Reshaping an antibody against an HTH HARE-type domain

A tyrosine in a loop near the target's C-terminus sits between the two chains of the starting antibody, touched by both. The target is an HTH HARE-type domain-containing protein from Bacteroidota, and the binder is an Fv made of VH and VL. All structures and binding outcomes here are computed predictions, and none has been measured.

Target sequence: MLNKLTLHEAIIEVLESKPGKKATTQEIASEINSKKLYIRKDKQQLPAYQVMMRTKLAKGRYHHLFDFMEPDIVKLKNIYTLK

Starting design: VH: QVQLVQSGAEVKKPGASVKVSCKASGYKITYSSISWVRQAPGQGLEWMGVIDNDGSTKYAQKLQGRVTMTTDTSTSTAYMELRSLRSDDTAVYYCARVFYSSFGVWGQGTTVTVSS VL: DIQMTQSPSSLSASVGDRVTITCRASEDIRKYLSWYQQKPGKAPKLLIYAADFVYTGVPSRFSGSGSGTDFTLTISSLQPEDFATYYCQQGYGPPTFGQGTKLEIK

Structure prediction before any mutation:
Amino acid sequence: MLNKLTLHEAIIEVLESKPGKKATTQEIASEINSKKLYIRKDKQQLPAYQVMMRTKLAKGRYHHLFDFMEPDIVKLKNIYTLK
Amino acid sequence: QVQLVQSGAEVKKPGASVKVSCKASGYKITYSSISWVRQAPGQGLEWMGVIDNDGSTKYAQKLQGRVTMTTDTSTSTAYMELRSLRSDDTAVYYCARVFYSSFGVWGQGTTVTVSS
Amino acid sequence: DIQMTQSPSSLSASVGDRVTITCRASEDIRKYLSWYQQKPGKAPKLLIYAADFVYTGVPSRFSGSGSGTDFTLTISSLQPEDFATYYCQQGYGPPTFGQGTKLEIK
Repeated sequence: MLNKLTLHEAIIEVLESKPGKKATTQEIASEINSKKLYIRKDKQQLPAYQVMMRTKLAKGRYHHLFDFMEPDIVKLKNIYTLK
Repeated sequence: QVQLVQSGAEVKKPGASVKVSCKASGYKITYSSISWVRQAPGQGLEWMGVIDNDGSTKYAQKLQGRVTMTTDTSTSTAYMELRSLRSDDTAVYYCARVFYSSFGVWGQGTTVTVSS
Repeated sequence: DIQMTQSPSSLSASVGDRVTITCRASEDIRKYLSWYQQKPGKAPKLLIYAADFVYTGVPSRFSGSGSGTDFTLTISSLQPEDFATYYCQQGYGPPTFGQGTKLEIK
């Protein structure tokens, strides 16, 4: 029904669990789908392409949250956690 | 559905140690970092440190040497131990799940009173 | 350490009022700024992260703005349940919190 997280919040949660706080768009999409962190309105699986659209594109709306490293790596842009 | 449930209140004497537990439910403790934050009576919030999902830690400089943070993955529980207690360690101690550069889910708090 | 200074320390307001609370960092923290609400005897609750993103489950009357050193939390129309203490927190360096702003009913 209603998602508890927005798509960008679901991406953040996945990245928090990853070494270096980064993962590929495919890994992110797969984990969001398997854990049902975000469910599309049409109930279809979230494709890696939509992760890329949100993090890299979206007119830069989310660039203060994420770094995008070509071709498909998203990194969380948090400064102070553990290094 | 995600919850952090902490151990009960403690009364300690100066020089003793306290170990507070923080049990995660609705997810595995290893899915994100856990920070510890304390609040003295009538005061603001003070960050104590963080333990990452690989067990690595970083502590607030003023507490370095007196604090140890650990996790037990088999019970999905984080622990914070504060040694050589002083009266100014009297506070409510919170565990919190890190979210970005924020703290998204908090435990209910554990009151630790240090008095002679 | 990065110092966070909130203004005002307390204020009185009526239900329906628009309220603003400010937070100033001692150095540029970009958008690594969070706002929390805390009621007596309760843990803080995250309201705003990354300066201007409203956390999931938080009412839309709450909003945040700012970048660099000056940040604002706005409550567009106060509700009875909004009377609490509010804290800002920076996450650019080792986390530090503002001293709090107590919002009281008038």

Numbering runs sequentially along each chain. Binder residues carry a VH or VL label, and unlabelled residues belong to the target.

That tyrosine, Y80, lies against VH W47 and K58 and VL P94 and P95. Elsewhere, CDR-H3 meets a helix bearing E9, I12, E13 and E16, where VH R97 forms a salt bridge with E13, and reaches across to H64, L65 and K77. Each mutant is compared with the parent, meaning the best design so far.

Taken on its own, VL Y32F appears neutral for predicted binding. The CDR-L1 tyrosine hydrogen-bonds to the backbone of K77 and rests against K77 and I79. Phenylalanine gives up the bond, keeps the ring contacts and adds N78. The hydroxyl therefore seems dispensable, but removing it brings no clear gain, and the parent stays.

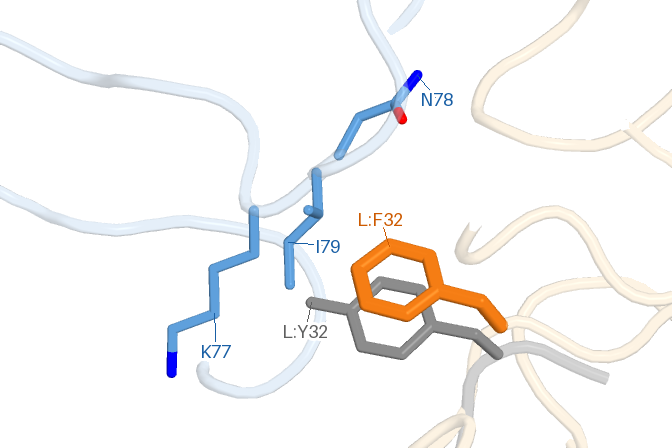
VL Y32F beside K77, N78 and I79, with the old side chain gray, the new one orange and target residues blue. Each close-up shows one of several predicted models, with close polar atoms joined by dashes; the text goes by what most predictions agree on, which may be fewer bonds.

With VH Y31D + VL Y49L in place, the target is predicted to be engaged far less well than by the parent. In the parent, VH Y31 of CDR-H1 touches K35, while the framework residue VL Y49 lies against E9 and hydrogen-bonds to H8 and E9. The mutant yields no reliable model of the complex. Leucine cannot make those side-chain bonds, a plausible cost, but the two replacements cannot be judged separately. Both are dropped.

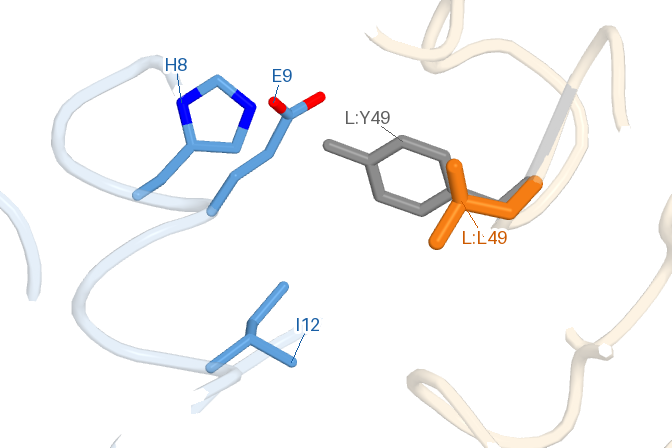
VL Y49L laid onto the parent's pose, near H8, E9 and I12.

The replacements VH V50Y + VH F99K leave the modelled hold on the target neither tighter nor looser. In CDR-H2, tyrosine reaches Y80, where valine had no steady contact. In CDR-H3, lysine exchanges the phenylalanine's contacts with E9, I12 and E13 for salt bridges to E13 and E16, a natural match for this acidic helix. Neighboring VH Y100 gains E9 and I12 but loses L65 and its bonds to E16 and H64. Gains and losses may cancel, and the parent is kept.

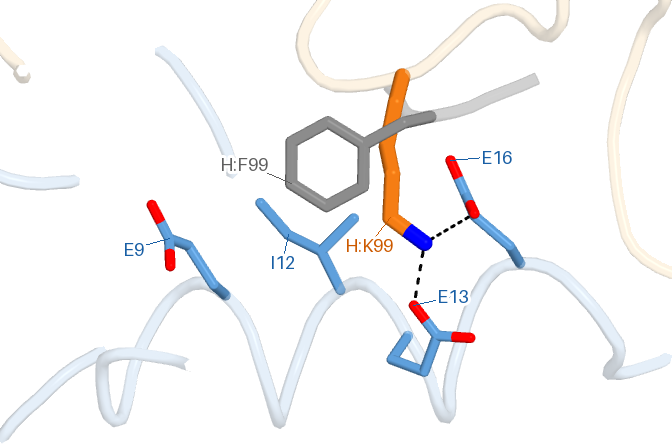
VH F99K with E9, I12, E13 and E16.

The affinity of VH D52N + VH F99G is estimated to be far below the parent's. The complex cannot be modelled with confidence, so only the old contacts can guide us. Asparagine lacks the charge that pairs VH D52 with K21, and glycine removes the ring covering E9, I12 and E13 while making CDR-H3 more flexible. Either could matter, and neither is kept.

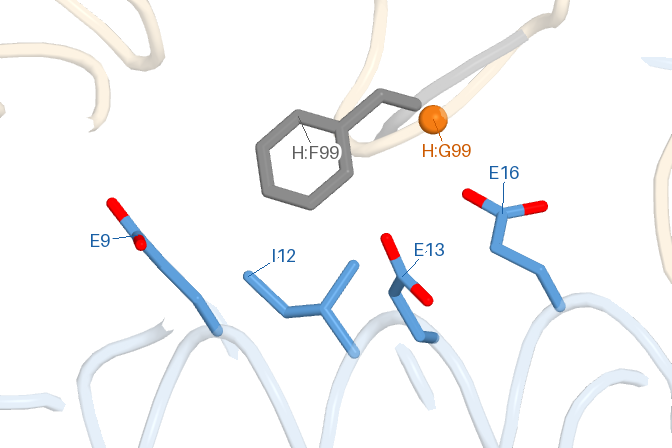
VH F99G superimposed on the parent's pose, by E9, I12, E13 and E16.

The sequence containing VH Y100F is predicted to bind more tightly. Phenylalanine keeps the CDR-H3 tyrosine's contacts with L65, L76 and K77, along with its main-chain hydrogen bond to E16. It loses the bonds to the backbone of H64 and K77. One reading is that this partly hydrophobic pocket prefers a plain ring, because burying a hydroxyl costs more than its bonds repay. This mutant becomes the parent.

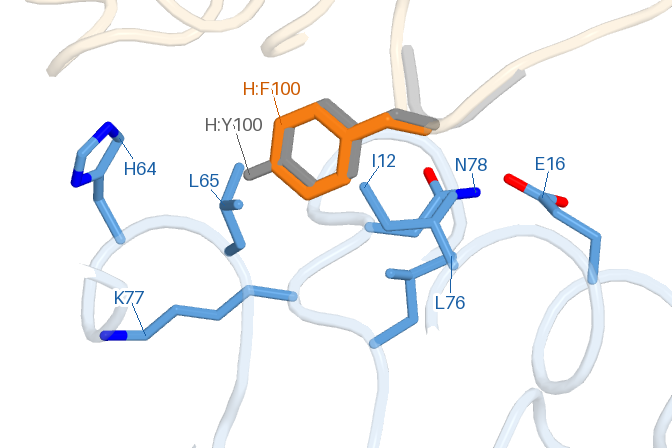
VH Y100F among I12, E16, H64, L65, L76, K77 and N78.

The mutant VL Y49N is classed as strongly affinity-reducing in the prediction. No trustworthy pose emerges, and this time a single replacement is responsible. Asparagine can form hydrogen bonds, but it is probably too short to reach H8 and E9 as tyrosine does, and it has no ring to lay against E9. The tyrosine stays.

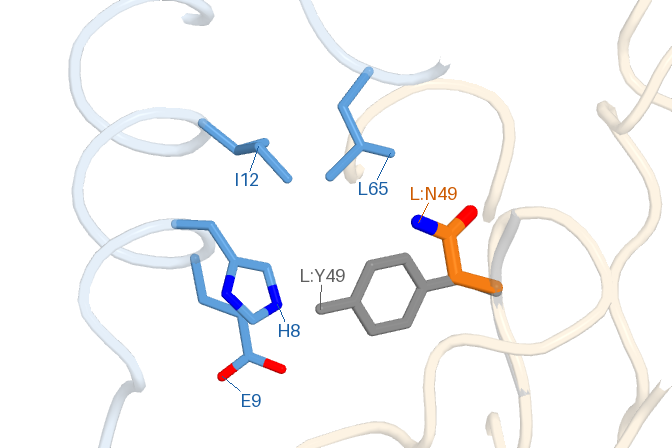
VL Y49N placed on the parent's pose, with H8, E9, I12 and L65.

Taken together, VH F100L + VL G93S appear to weigh heavily against predicted binding. Leucine keeps the main-chain bond to E16 and the contact with L76, and it picks up I12, but it leaves L65 and K77. At VL 93 in CDR-L3, glycine and serine alike only graze Y80. Suspicion thus falls on the leucine, which may fill the pocket less well than a flat ring, though the pair does not isolate it. The parent is unchanged.

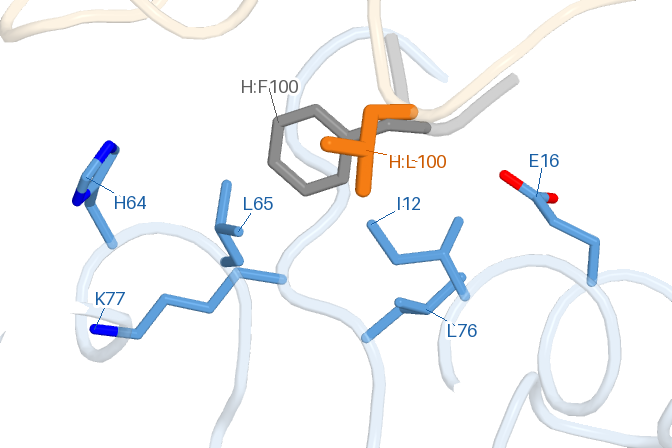
VH F100L amid I12, E16, H64, L65, L76 and K77.

With VH F99W + VH S101V + VL R30D + VL G93S in place, the target is predicted to be engaged better than by the parent. Tryptophan still covers E9 and I12 and adds a hydrogen bond to E13, which a phenylalanine ring cannot donate. VH S101 had no steady partner, whereas valine nestles against N78, I79 and L82, giving a largely nonpolar patch a nonpolar neighbor.

In CDR-L1, aspartate replaces an unengaged arginine and hydrogen-bonds to H64, while VL S93 only brushes I79. VL Y49 also gains L65, and VL F53 loses H64. Several of these changes look helpful, but credit belongs to the set, and all four pass into the new parent.

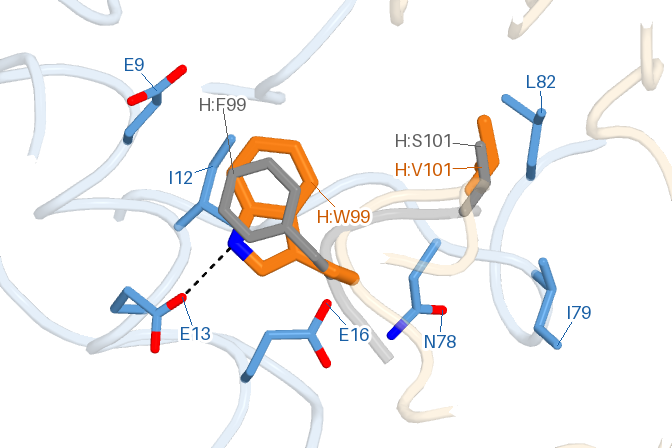
VH F99W and VH S101V with E9, I12, E13, E16, N78, I79 and L82.

The replacement VL Y49T makes the computed hold on the target much looser. Tyrosine in this parent lies against H8, E9 and L65 and bonds to H8 and E9. Threonine makes no lasting contact, and the bond from VL D30 to H64 disappears too. As with asparagine, a small polar side chain seems unable to stand in for the long aromatic one. The mutant is set aside.

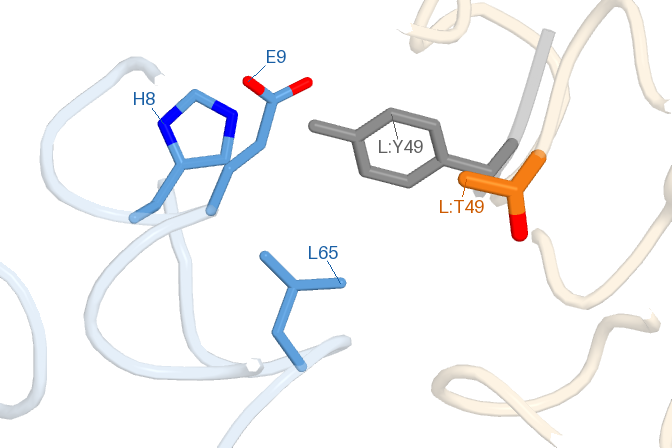
VL Y49T near H8, E9 and L65.

For VH D52Q + VH F100L + VH V101S + VL K31R, affinity is estimated to be far lower than the parent's. The pose shifts. Glutamine loses the aspartate's salt bridge to K21 and backbone bond to Y80, leucine trades H64, L65 and K77 for I12 and L76, and serine retains only I79. The arginine in CDR-L1 still touches H64 but brings its positive charge close to R61. With so many possible costs, no one replacement can be blamed, and none is retained.

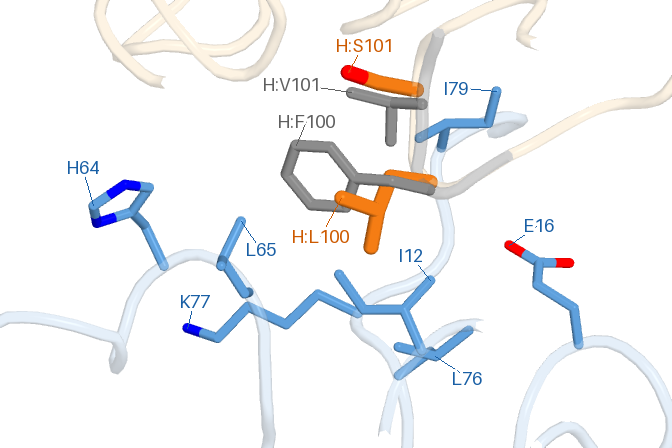
VH F100L and VH V101S with I12, E16, H64, L65, L76, K77 and I79.

The sequence containing VL T56Y is predicted to bind about as tightly as the parent. This CDR-L2 threonine hydrogen-bonds to E9, whereas tyrosine leans on K4 and L5 in the target's N-terminal loop. Elsewhere, VH S33 gains a bond to K21, VH V50 loses its bond to Y80, and VL F53 leaves L65. The exchange looks even, so threonine remains.

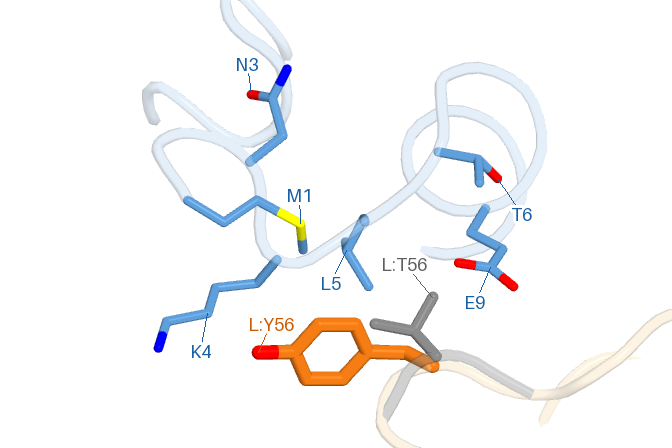
VL T56Y with M1, N3, K4, L5, T6 and E9.

The mutant VH D52P + VL Y55R is classed as affinity-enhancing in the prediction. Proline makes no steady contact, giving up the aspartate's salt bridge to K21 and its hold on Y80. Backbone bonds linking VH Y31 to S17, and VH V50 and S56 to Y80, also go, while VH N53 gains one to K18. At VL 55, arginine hardly reaches E9, just like the tyrosine before it.

These contacts do not explain the gain. Proline might stiffen CDR-H2, or arginine might be attracted to the acidic helix from a distance, but both ideas are conjecture. The pair is carried forward as the new parent.

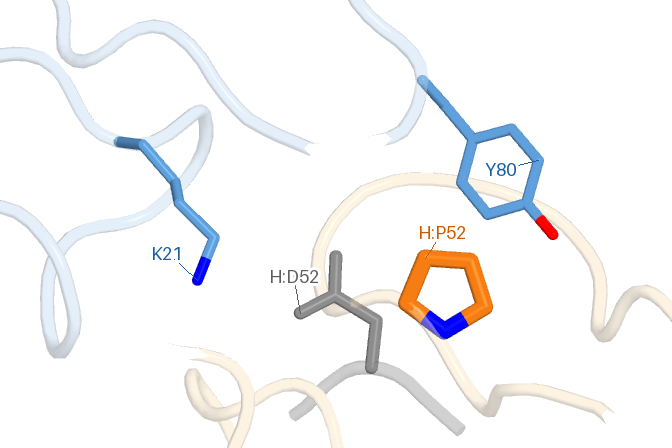
VH D52P near K21 and Y80.

Taken on its own, VH N53Q appears to make little difference to predicted binding. Both amides in this CDR-H2 position touch K21 and hydrogen-bond to the backbone of K18, and the longer glutamine also bonds to the backbone of G20. An extra bond on an exposed loop may be worth little when water can supply the same. Asparagine is kept.

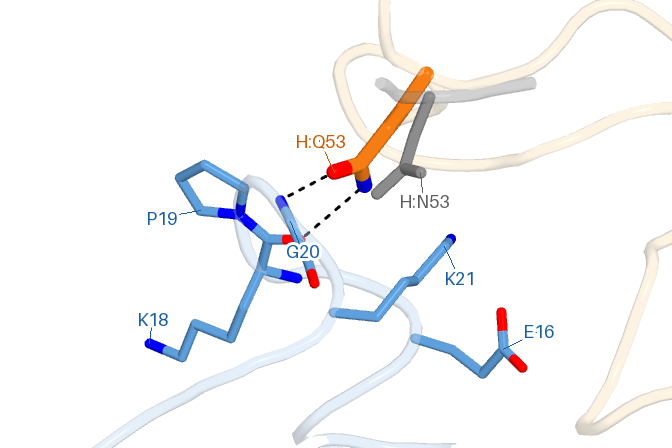
VH N53Q with E16, K18, P19, G20 and K21.

With VH F100P in place, the target is predicted to be engaged less well than by the parent. Proline touches I12 and L65 but loses H64 and K77. It has no backbone NH to donate, and the main-chain bond to E16 disappears. VH W99 also loses its bond to E13, and VL Y49 its close fit against H8 and E9. New salt bridges from VH R97 to E16 and VL D52 to R61 apparently fail to compensate, so phenylalanine stays.

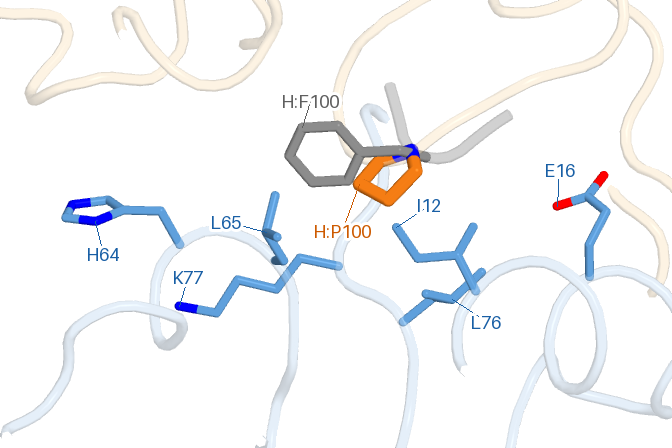
VH F100P among I12, E16, H64, L65, L76 and K77.

The replacement VL A50Y leaves the modelled hold on the target much looser. This CDR-L2 alanine only skims L65. Tyrosine reaches H64 and hydrogen-bonds to it, but VL D30, K31 and Y32 all lose their contacts with that histidine. The bulky ring seems to displace CDR-L1 from a surface it already serves well. The mutant is dropped.

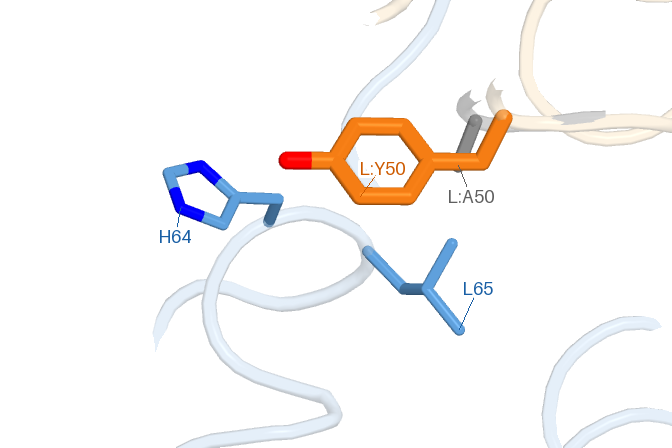
VL A50Y beside H64 and L65.

The best design overall carries VH D52P + F99W + Y100F + S101V and VL R30D + Y55R + G93S. It is predicted to bind far better than the starting design, and its interface is modelled with confidence.

Final design: VH: QVQLVQSGAEVKKPGASVKVSCKASGYKITYSSISWVRQAPGQGLEWMGVIPNDGSTKYAQKLQGRVTMTTDTSTSTAYMELRSLRSDDTAVYYCARVWFVSFGVWGQGTTVTVSS VL: DIQMTQSPSSLSASVGDRVTITCRASEDIDKYLSWYQQKPGKAPKLLIYAADFVRTGVPSRFSGSGSGTDFTLTISSLQPEDFATYYCQQGYSPPTFGQGTKLEIK

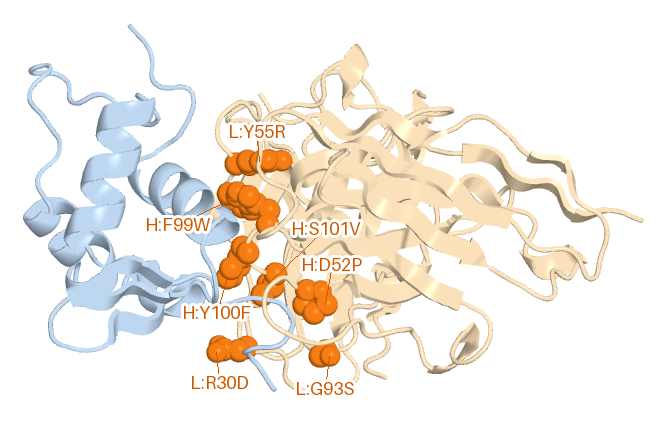
The final complex, with the target pale blue, the binder pale orange and side chains that differ from the start as orange spheres.

For this target, the predictions favor aromatic side chains at the heart of the interface. The clearest cases are tyrosine at VL 49, bonding to H8 and E9, and phenylalanine at VH 100, against H64, L65 and K77. Along the acidic helix, the best design retains VH R97 opposite E13 and places tryptophan at VH 99 over E9 and I12. It also has a nonpolar valine at VH 101 by I79 and an aspartate at VL 30 for H64, although these and the tryptophan are supported only as a group. VL 32, VL 56 and VH 53 tolerate the alternatives tried, and the salt bridge to K21 can be spared when VH P52 and VL R55 come together.

The predictions argue against shortening VL 49, removing the ring at VH 100 or adding bulk at VL 50. Above all, they favor weighing each new contact against what its neighbors lose.